Mutating a minibinder against a DUF1491 family protein

The target was a DUF1491 family protein from Hyphomicrobiales.

Target sequence: MRITSELFVSQLMRRVFNDGGFAAVERKGAESAGAIYIVTRDRLGQVTLYAPAFQSLVEESGTRAFVREAQTEEVEFRARFEREARFDPDFWLVEIETSEPEKYLEILEA

Starting binder sequence: SEEDRKQKPYVEHALRLYVQNAEEIEADPGVAQSGLAFLERELSEVPFTREELAELAEIHADDPAVRDVVLKVARRR

This is the structural model for those sequences.
């Protein structure tokens, strides 16, 4: 039912670029069903992560949805994803550079 | 300054990400144009010296589009 992770990422990147933003895959995951993490960065070194929503929330929406995490600095962000890689080698990490991530992502209230 | 210390790594990261994704980005001329415009803006607004920009152009010499954008900004300094 849900489109593949690779297709979701490709479509997301195209939408961001079409609006004049920037998008890039920082880490490629499993094409079919790899978990997708979206990151934004600002020029002052703050990083915002959009993590995939929990299964129960996703099942009600029927689409890929994300939960925004608190901003961190680059060092904390890298440490988080070093830990994540030990548990899940198949995740995607995709950067988008936009002031309006809500335009492209369904973001759930946590 | 503290801002310079944070801004330069941010732009260096953006350059690396573009180059890492260059095969896919440059396969679509419109996407490439948008991506290079973003890089040019970031390079212009962050106070890299001419010497730093020359070094960045050399680091990314294998991607002519990125190298050319970096050198374009360097010539303006």
């Amino acid at each position: 039912m849900r489109i593949t992770s690779e297709l979701f990422v490709s479509q997301l990147m195209r939408r961001v670029f079409n609006d004049g933003g920037f998008a890039a895959v920082e880490r490629k995951g499993a094409e079919s069903a790899g978990a997708i993490y979206i990151v934004t960065r600002d020029r002052l070194g703050q990083v915002t992560l959009y993590a995939p929503a929990f299964q129960s929330l996703v099942e009600e929406s029927g689409t890929r949805a994300f939960v925004r995490e608190a901003q961190t600095e680059e060092v904390e962000f890298r440490a988080r994803f070093e830990r994540e890689a030990r548990f899940d080698p198949d995740f995607w990490l995709v950067e988008i550079e936009t002031s309006e991530p809500e335009k492209y992502l369904e973001i759930l209230e946590a | 300054s503290e801002e310079d210390r944070k801004q330069k790594p941010y732009v260096e990261h953006a350059l690396r990400l573009y180059v890492q994704n260059a095969e896919e980005i440059e396969a679509d001329p419109g996407v490439a144009q948008s991506g290079l415009a973003f890089l040019e803006r970031e390079l212009s607004e962050v106070p890299f010296t001419r010497e730093e920009l020359a070094e960045l152009a050399e680091i990314h010499a294998d991607d002519p589009a990125v190298r050319d954008v970096v050198l374009k900004v360097a010539r303006r300094r």

All structures and outcomes here were computed, and none was measured.

Mutant 1 was L17T+V46A. Binder Leu17, in helix 1, had packed against target Phe22, Ala24, Glu26 and Glu95, and loop residue Val46 against target Arg43. It underperformed the starting design in silico by a wide margin and was dropped. No reliable pose emerged, perhaps because both mutations removed nonpolar surface and threonine suits helices poorly.

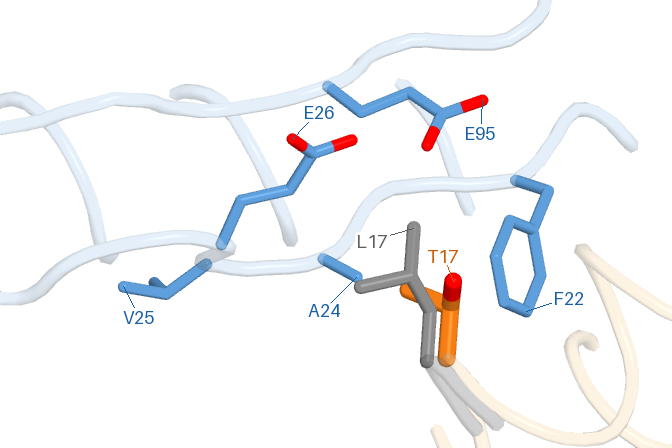
L17T near target Phe22, Ala24 and Glu26, with the old side chain gray, the new one orange and target residues blue. These views use one predicted model apiece and draw its polar contacts as dashes; the text goes by what most predictions agree on, which may be fewer bonds.

Mutant 2, I25V+V46I, changed binder Ile25, which rested on target Phe17, and Val46, beside target Arg43. It underperformed in silico, so the start remained the running best. Val25 lost steady contact and Ile46 only grazed Arg43, although binder Ser34 now packed on Phe17. Valine may have been too short to reach that ring.

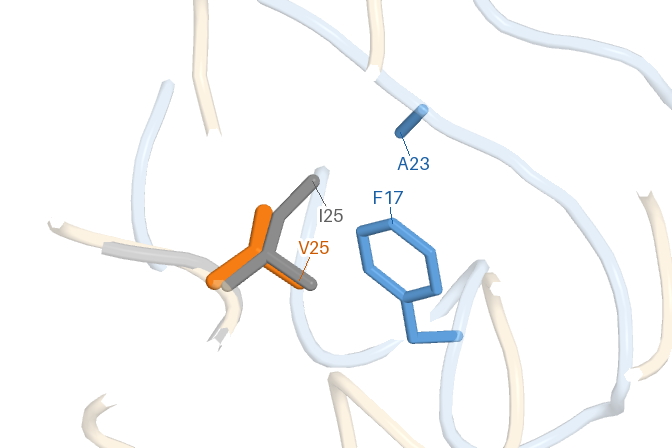
I25V with target Phe17 and Ala23.

Mutant 3 was S34A+V69A+A74R. Binder Ser34, in helix 2, had brushed target Phe17, Gly20 and Gly21, while Val69 and Ala74, in helix 4, had no steady target contact. In silico it roughly matched the running best and was not kept. Ala34 packed on Phe17 without evident benefit, and the helix 4 positions stayed off the interface.

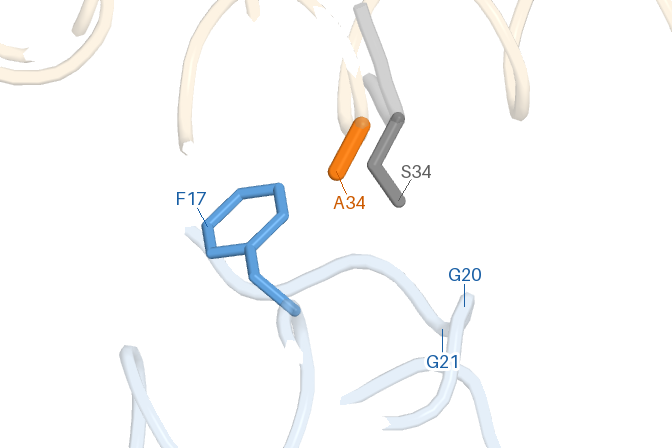
S34A with target Phe17, Gly20 and Gly21.

Mutant 4, Q7E+Y10F+Q20E, altered helix 1. Binder Gln7 had packed on target Arg43, and Tyr10 lay against target Arg41, Asp42, Arg43 and Glu97, hydrogen bonding to the last. Binder Gln20 had hydrogen bonded to the target backbone at Val25 and Glu26. The mutant underperformed in silico and was set aside. Glu7 formed a salt bridge with Arg43, but Phe10, lacking a hydroxyl, lost its hydrogen bond, and Glu20 lost contact. Those losses may have outweighed the new charge pair.

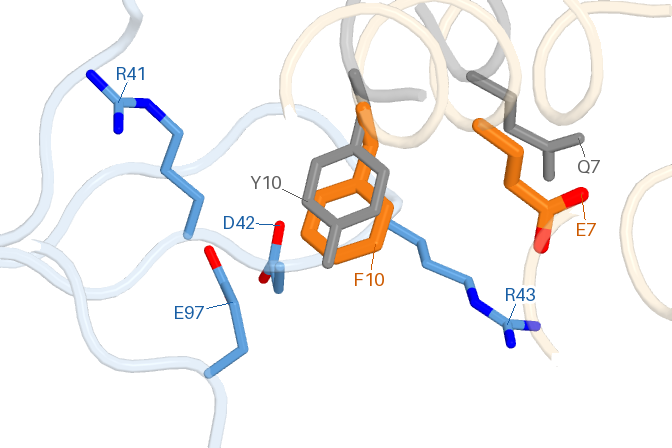
Y10F and Q7E with target Arg41, Asp42, Arg43 and Glu97.

Mutant 5 was N21W+F38Y. Binder Asn21 had packed on target Ala24 and Val25 and hydrogen bonded to the Val25 backbone, while Phe38 sat on target Phe22 and Glu97. It badly underperformed in silico and was discarded. The complex could not be modelled with confidence. Tryptophan may have been too bulky to replace a small amide against the target strand, though Tyr38 could also have contributed.

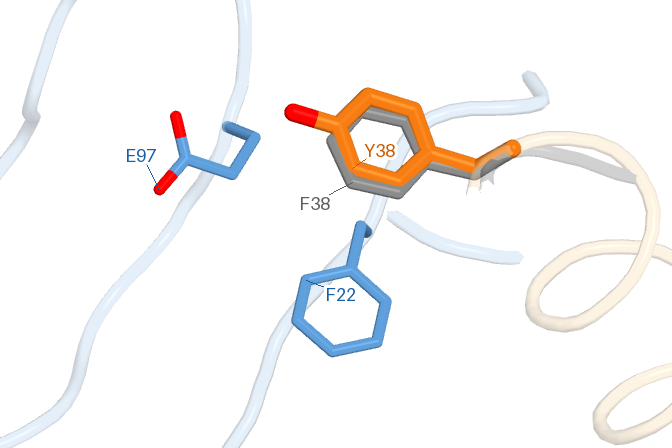
F38Y, overlaid on the running best's pose, with target Phe22 and Glu97.

Mutant 6, Y10W+Y18L+E42D, replaced binder Tyr10 at the target's Arg41 to Arg43 stretch, Tyr18 on target Phe22, and Glu42, which formed a salt bridge with target Arg43. In silico it greatly underperformed the running best, which stood. With no dependable pose, the enlarged ring, the lost ring and the shortened acid all remained possible causes.

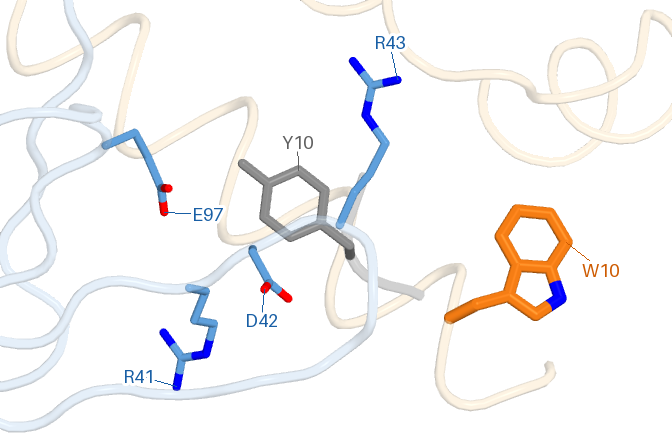
Y10W, overlaid on the running best's pose, with target Arg41, Asp42, Arg43 and Glu97.

Mutant 7 was Y18S+S34R+G35F. Binder Tyr18 had packed on target Phe22, and Ser34 and Gly35 had lightly touched target Phe17 and nearby residues. It underperformed heavily in silico and was rejected. Its placement was uncertain. Serine probably left Phe22 less covered, and the large helix 2 side chains may have crowded a close approach.

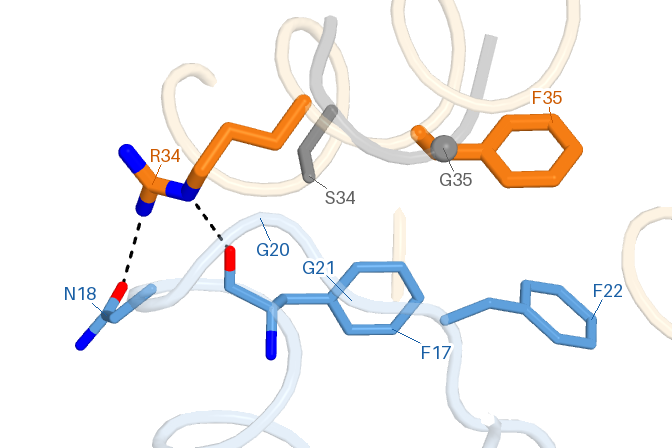
S34R and G35F with target Phe17, Gly20, Gly21 and Phe22.

Mutant 8, K6A+L17A+S34D, changed binder Lys6 on target Leu44, Leu17 on the patch around target Phe22, and Ser34 near target Phe17. It underperformed sharply in silico and was not retained. No trustworthy pose was found. The alanines removed packing surface with nothing to replace it, and aspartate brought a charge near an aromatic ring, either of which could have hurt.

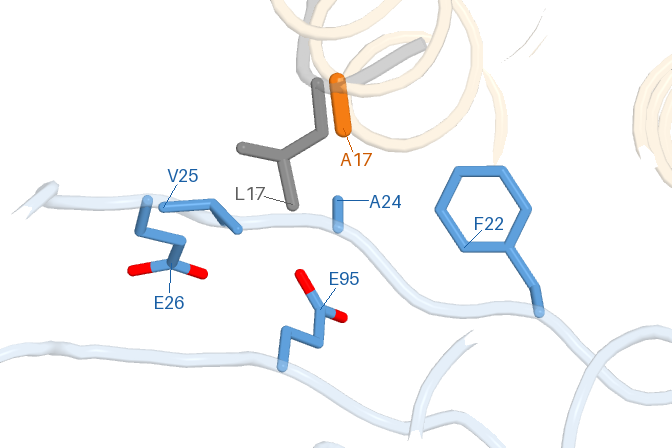
L17A with target Phe22, Ala24, Glu26 and Glu95.

Mutant 9 was Y10H+F38I. Both original binder rings had touched target Glu97, with Tyr10 also on target Arg41 to Arg43 and Phe38 on target Phe22. The pair underperformed in silico by a large margin and was dropped. No convincing complex was predicted. Losing the flat ring against Phe22 was a plausible cause, but the mutations could not be separated.

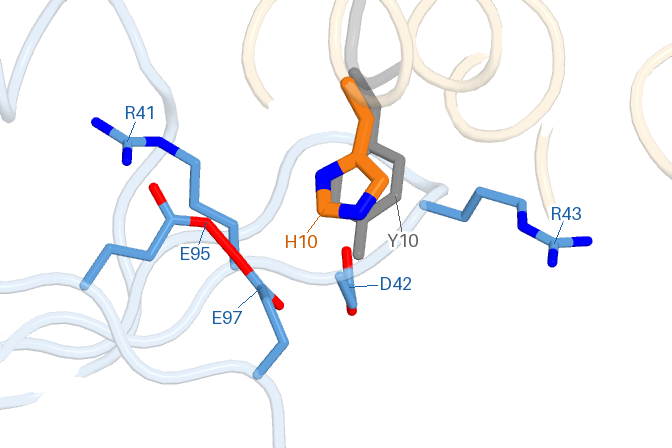
Y10H, overlaid on the running best's pose, with target Arg41, Asp42, Arg43 and Glu97.

Mutant 10, Q7D+H13Y, replaced binder Gln7, on target Arg43, and His13, which hydrogen bonded to target Arg41 and Glu95. In silico it severely underperformed, leaving the running best unchanged. The pose was unreliable. Histidine can both donate and accept hydrogen bonds within a compact ring, and the longer tyrosine may have been unable to link the same partners.

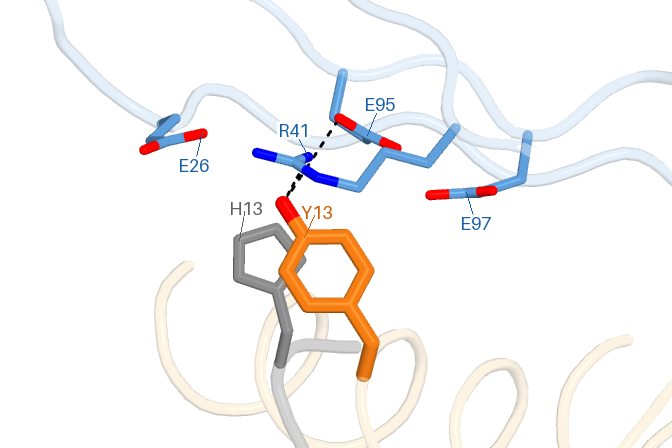
H13Y with target Glu26, Arg41, Glu95 and Glu97.

Mutant 11 was Q7A+Y10H. Binder Gln7 had leaned on target Arg43, and Tyr10 on target Arg41 to Arg43 and Glu97. It outperformed the start in silico and became the running best. Ala7 packed on Arg43 and made a backbone-to-backbone hydrogen bond with it. His10 kept the Glu97 hydrogen bond and added one to the target Asp42 backbone, while binder Arg41 bonded to the target Gly20 backbone. Smaller side chains may have let helix 1 settle closer. Since His10 was tolerated here, the loss in mutant 9 more likely involved F38I.

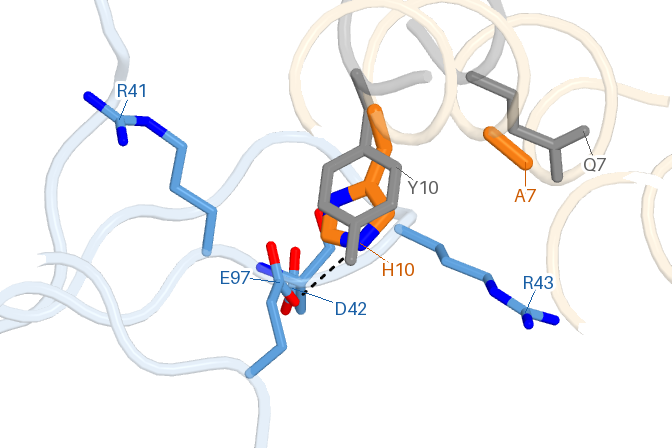
Y10H and Q7A with target Arg41, Asp42, Arg43 and Glu97.

Mutant 12, R41Q+E42K, changed helix 2 of the new running best. Binder Arg41 had hydrogen bonded to the target Gly20 backbone, and Glu42 had paired with target Arg43. It underperformed in silico and was set aside. Neither new residue held a contact, Ala7 lost its backbone hydrogen bond, and His10 stopped packing on target Asp42 and Arg43. Replacing an acid with a base near Arg43 plausibly loosened that region.

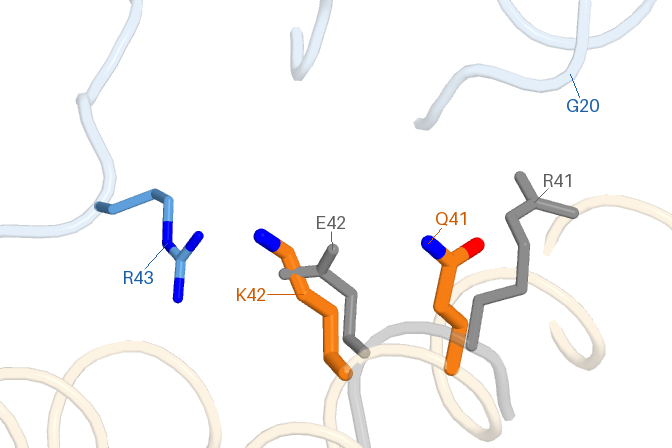
R41Q and E42K with target Gly20 and Arg43.

Mutant 13 was A14L+L17A+G35A. Binder Ala14 had only grazed target Phe22 and Gly35 had grazed target Phe17, while Leu17 covered target Phe22, Ala24, Glu26 and Glu95. In silico it far outperformed the running best and replaced it. Leu14 packed on Phe22 and Glu97, Ala17 retained only Phe22, and Ala35 touched both phenylalanines. Binder Leu39 gained packing on Phe22 and His13 on Glu95, although Gln20 lost its bond to the Val25 backbone. Moving the leucine one helical turn and adding a methyl at 35 probably enclosed Phe22 better. That could explain why L17A fared differently in mutant 8, which lacked such compensation, but no mutation was isolated.

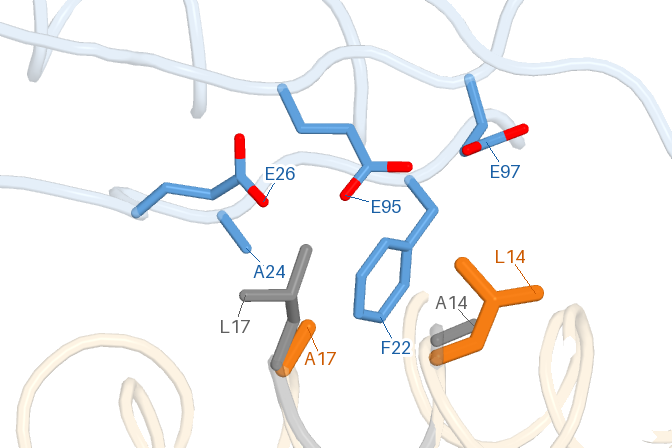
L17A and A14L with target Phe22, Ala24, Glu26, Glu95 and Glu97.

Mutant 14, E3T+L14M+E42R, altered binder Glu3 on target Leu44, Leu14 on target Phe22 and Glu97, and the Glu42 salt bridge to target Arg43. It underperformed mutant 13 in silico and was not kept. Thr3 and Met14 preserved their contacts, but Arg42 put a positive charge against Arg43, and binder Ala7 lost its packing there. Repulsion was the likeliest explanation.

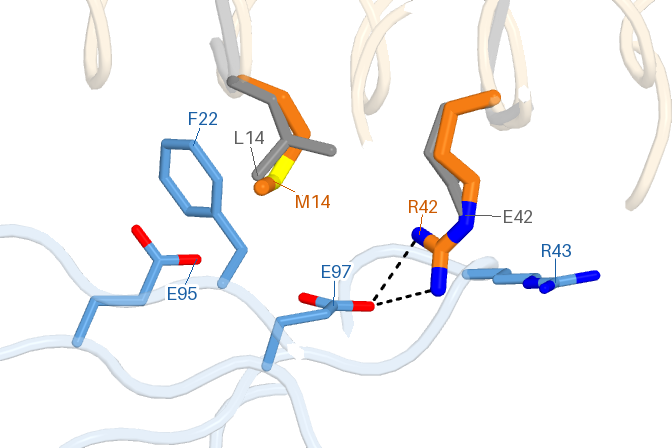
L14M and E42R with target Phe22, Arg43 and Glu97.

Mutant 15 was D28T+F38Y+E42K. Binder loop residue Asp28 and Glu42 had formed salt bridges with target Arg14 and Arg43, respectively, and Phe38 had packed on target Gly21, Phe22 and Glu97. The running best stayed, as this mutant underperformed in silico. Tyr38 kept the packing and hydrogen bonded to Glu97, but both salt bridges vanished, along with the Ala7 packing. The lost charge pairs probably mattered more than the added hydroxyl.

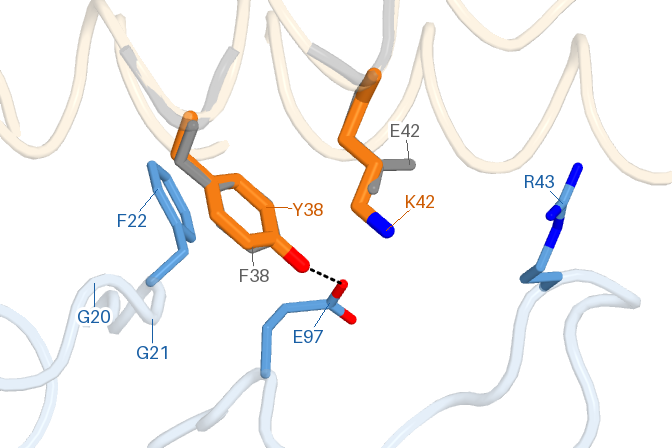
F38Y and E42K with target Gly21, Phe22, Arg43 and Glu97.

Mutant 16, K6L+Y18I+A35M, replaced binder Lys6 on target Leu44, Tyr18 on target Phe22, and Ala35 on target Phe17 and Phe22. It underperformed steeply in silico and was discarded. Leu6 and Ile18 kept their partners, but Met35 touched Phe17 and Ala24 instead of Phe22. Binder Ala7 lost target Arg43, and His10 and His13 lost interactions with target Arg41. A long side chain at 35, or the missing ring at 18, may have shifted the binder.

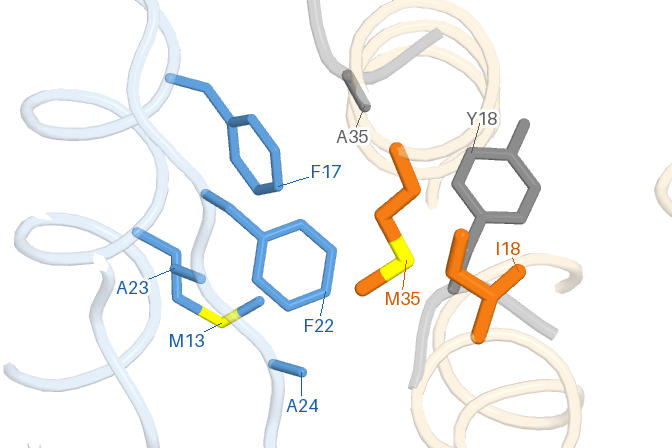
A35M and Y18I with target Phe17, Phe22 and Ala24.

Mutant 17 was E3D+F38P+E45D. Binder Glu3 had packed on target Leu44, Phe38 on target Gly21, Phe22 and Glu97, and Glu45 had paired with target Arg43. In silico it underperformed by a wide margin and was rejected. Asp45 kept the salt bridge and His10 regained a bond to the target Asp42 backbone, but Asp3 hardly reached Leu44 and Pro38 lost Glu97. Binder Ser34 lost a hydrogen bond to the Phe17 backbone and Ala35 lost Phe22, suggesting that proline distorted helix 2.

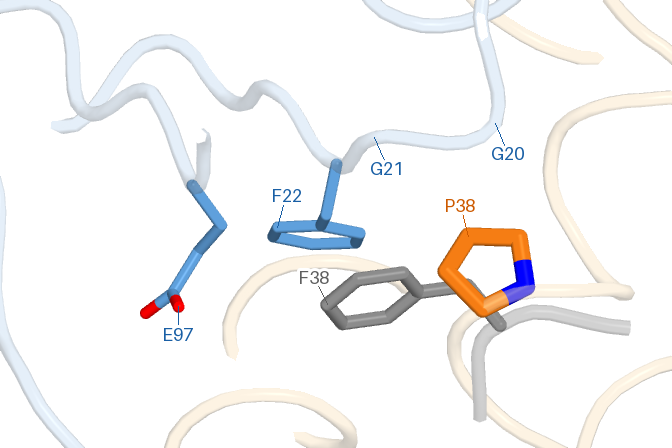
F38P with target Gly21, Phe22 and Glu97.

Mutant 18 was H10Y+V19E. In the running best, binder His10 packed on target Arg41 and Arg43, and Val19 made no steady target contact. The mutant was about level with it in silico and was not adopted. Tyr10 added packing on Asp42 and Glu97 and a hydrogen bond to Glu97, while Glu19 stayed off the interface. The extra contacts brought no clear gain, suggesting that either ring served here.

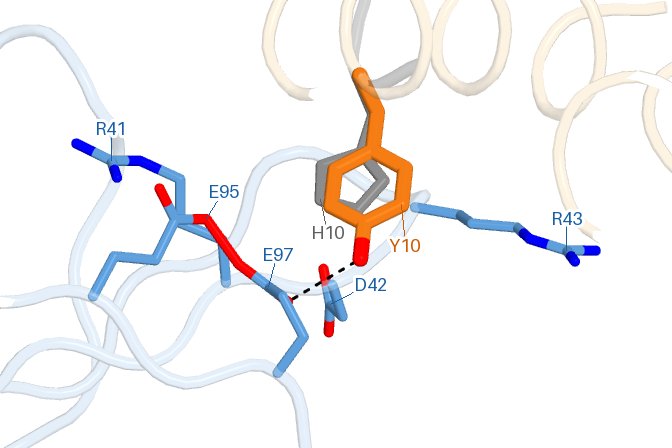
H10Y with target Arg41, Asp42, Arg43 and Glu97.

The best design overall was mutant 13, carrying Q7A+Y10H+A14L+L17A+G35A. It far outperformed the start in silico, with a confidently predicted interface.

Final binder sequence: SEEDRKAKPHVEHLLRAYVQNAEEIEADPGVAQSALAFLERELSEVPFTREELAELAEIHADDPAVRDVVLKVARRR

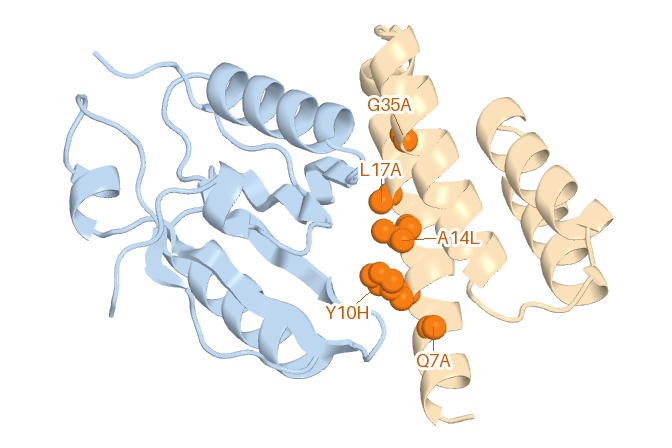
The whole final complex, with the target pale blue, the binder pale orange and side chains that differ from the start as orange spheres.

The predictions favored close nonpolar packing around target Phe22 and Phe17. Binder Leu14, Ala17, Tyr18, Phe38 and Leu39 surrounded Phe22, Ile25, Val31 and Ser34 met Phe17, and a small Ala35 touched both. Around this patch, they favored acids at binder 28, 42 and 45 facing target Arg14 and Arg43, alanine at 7, and histidine or tyrosine at 10. Binder His13 linked target Arg41 and Glu95, Asn21 and Arg41 supplied hydrogen bonds to the target backbone, and Glu3 and Lys6 covered target Leu44.

The predictions disfavored a positive charge at binder 42, bulk at 21 or 35, loss of the ring at 13, 18 or 38 to the replacements tried, and shrinking 17 without added packing nearby. Because every mutant combined mutations, these preferences remained inferences about predicted binding.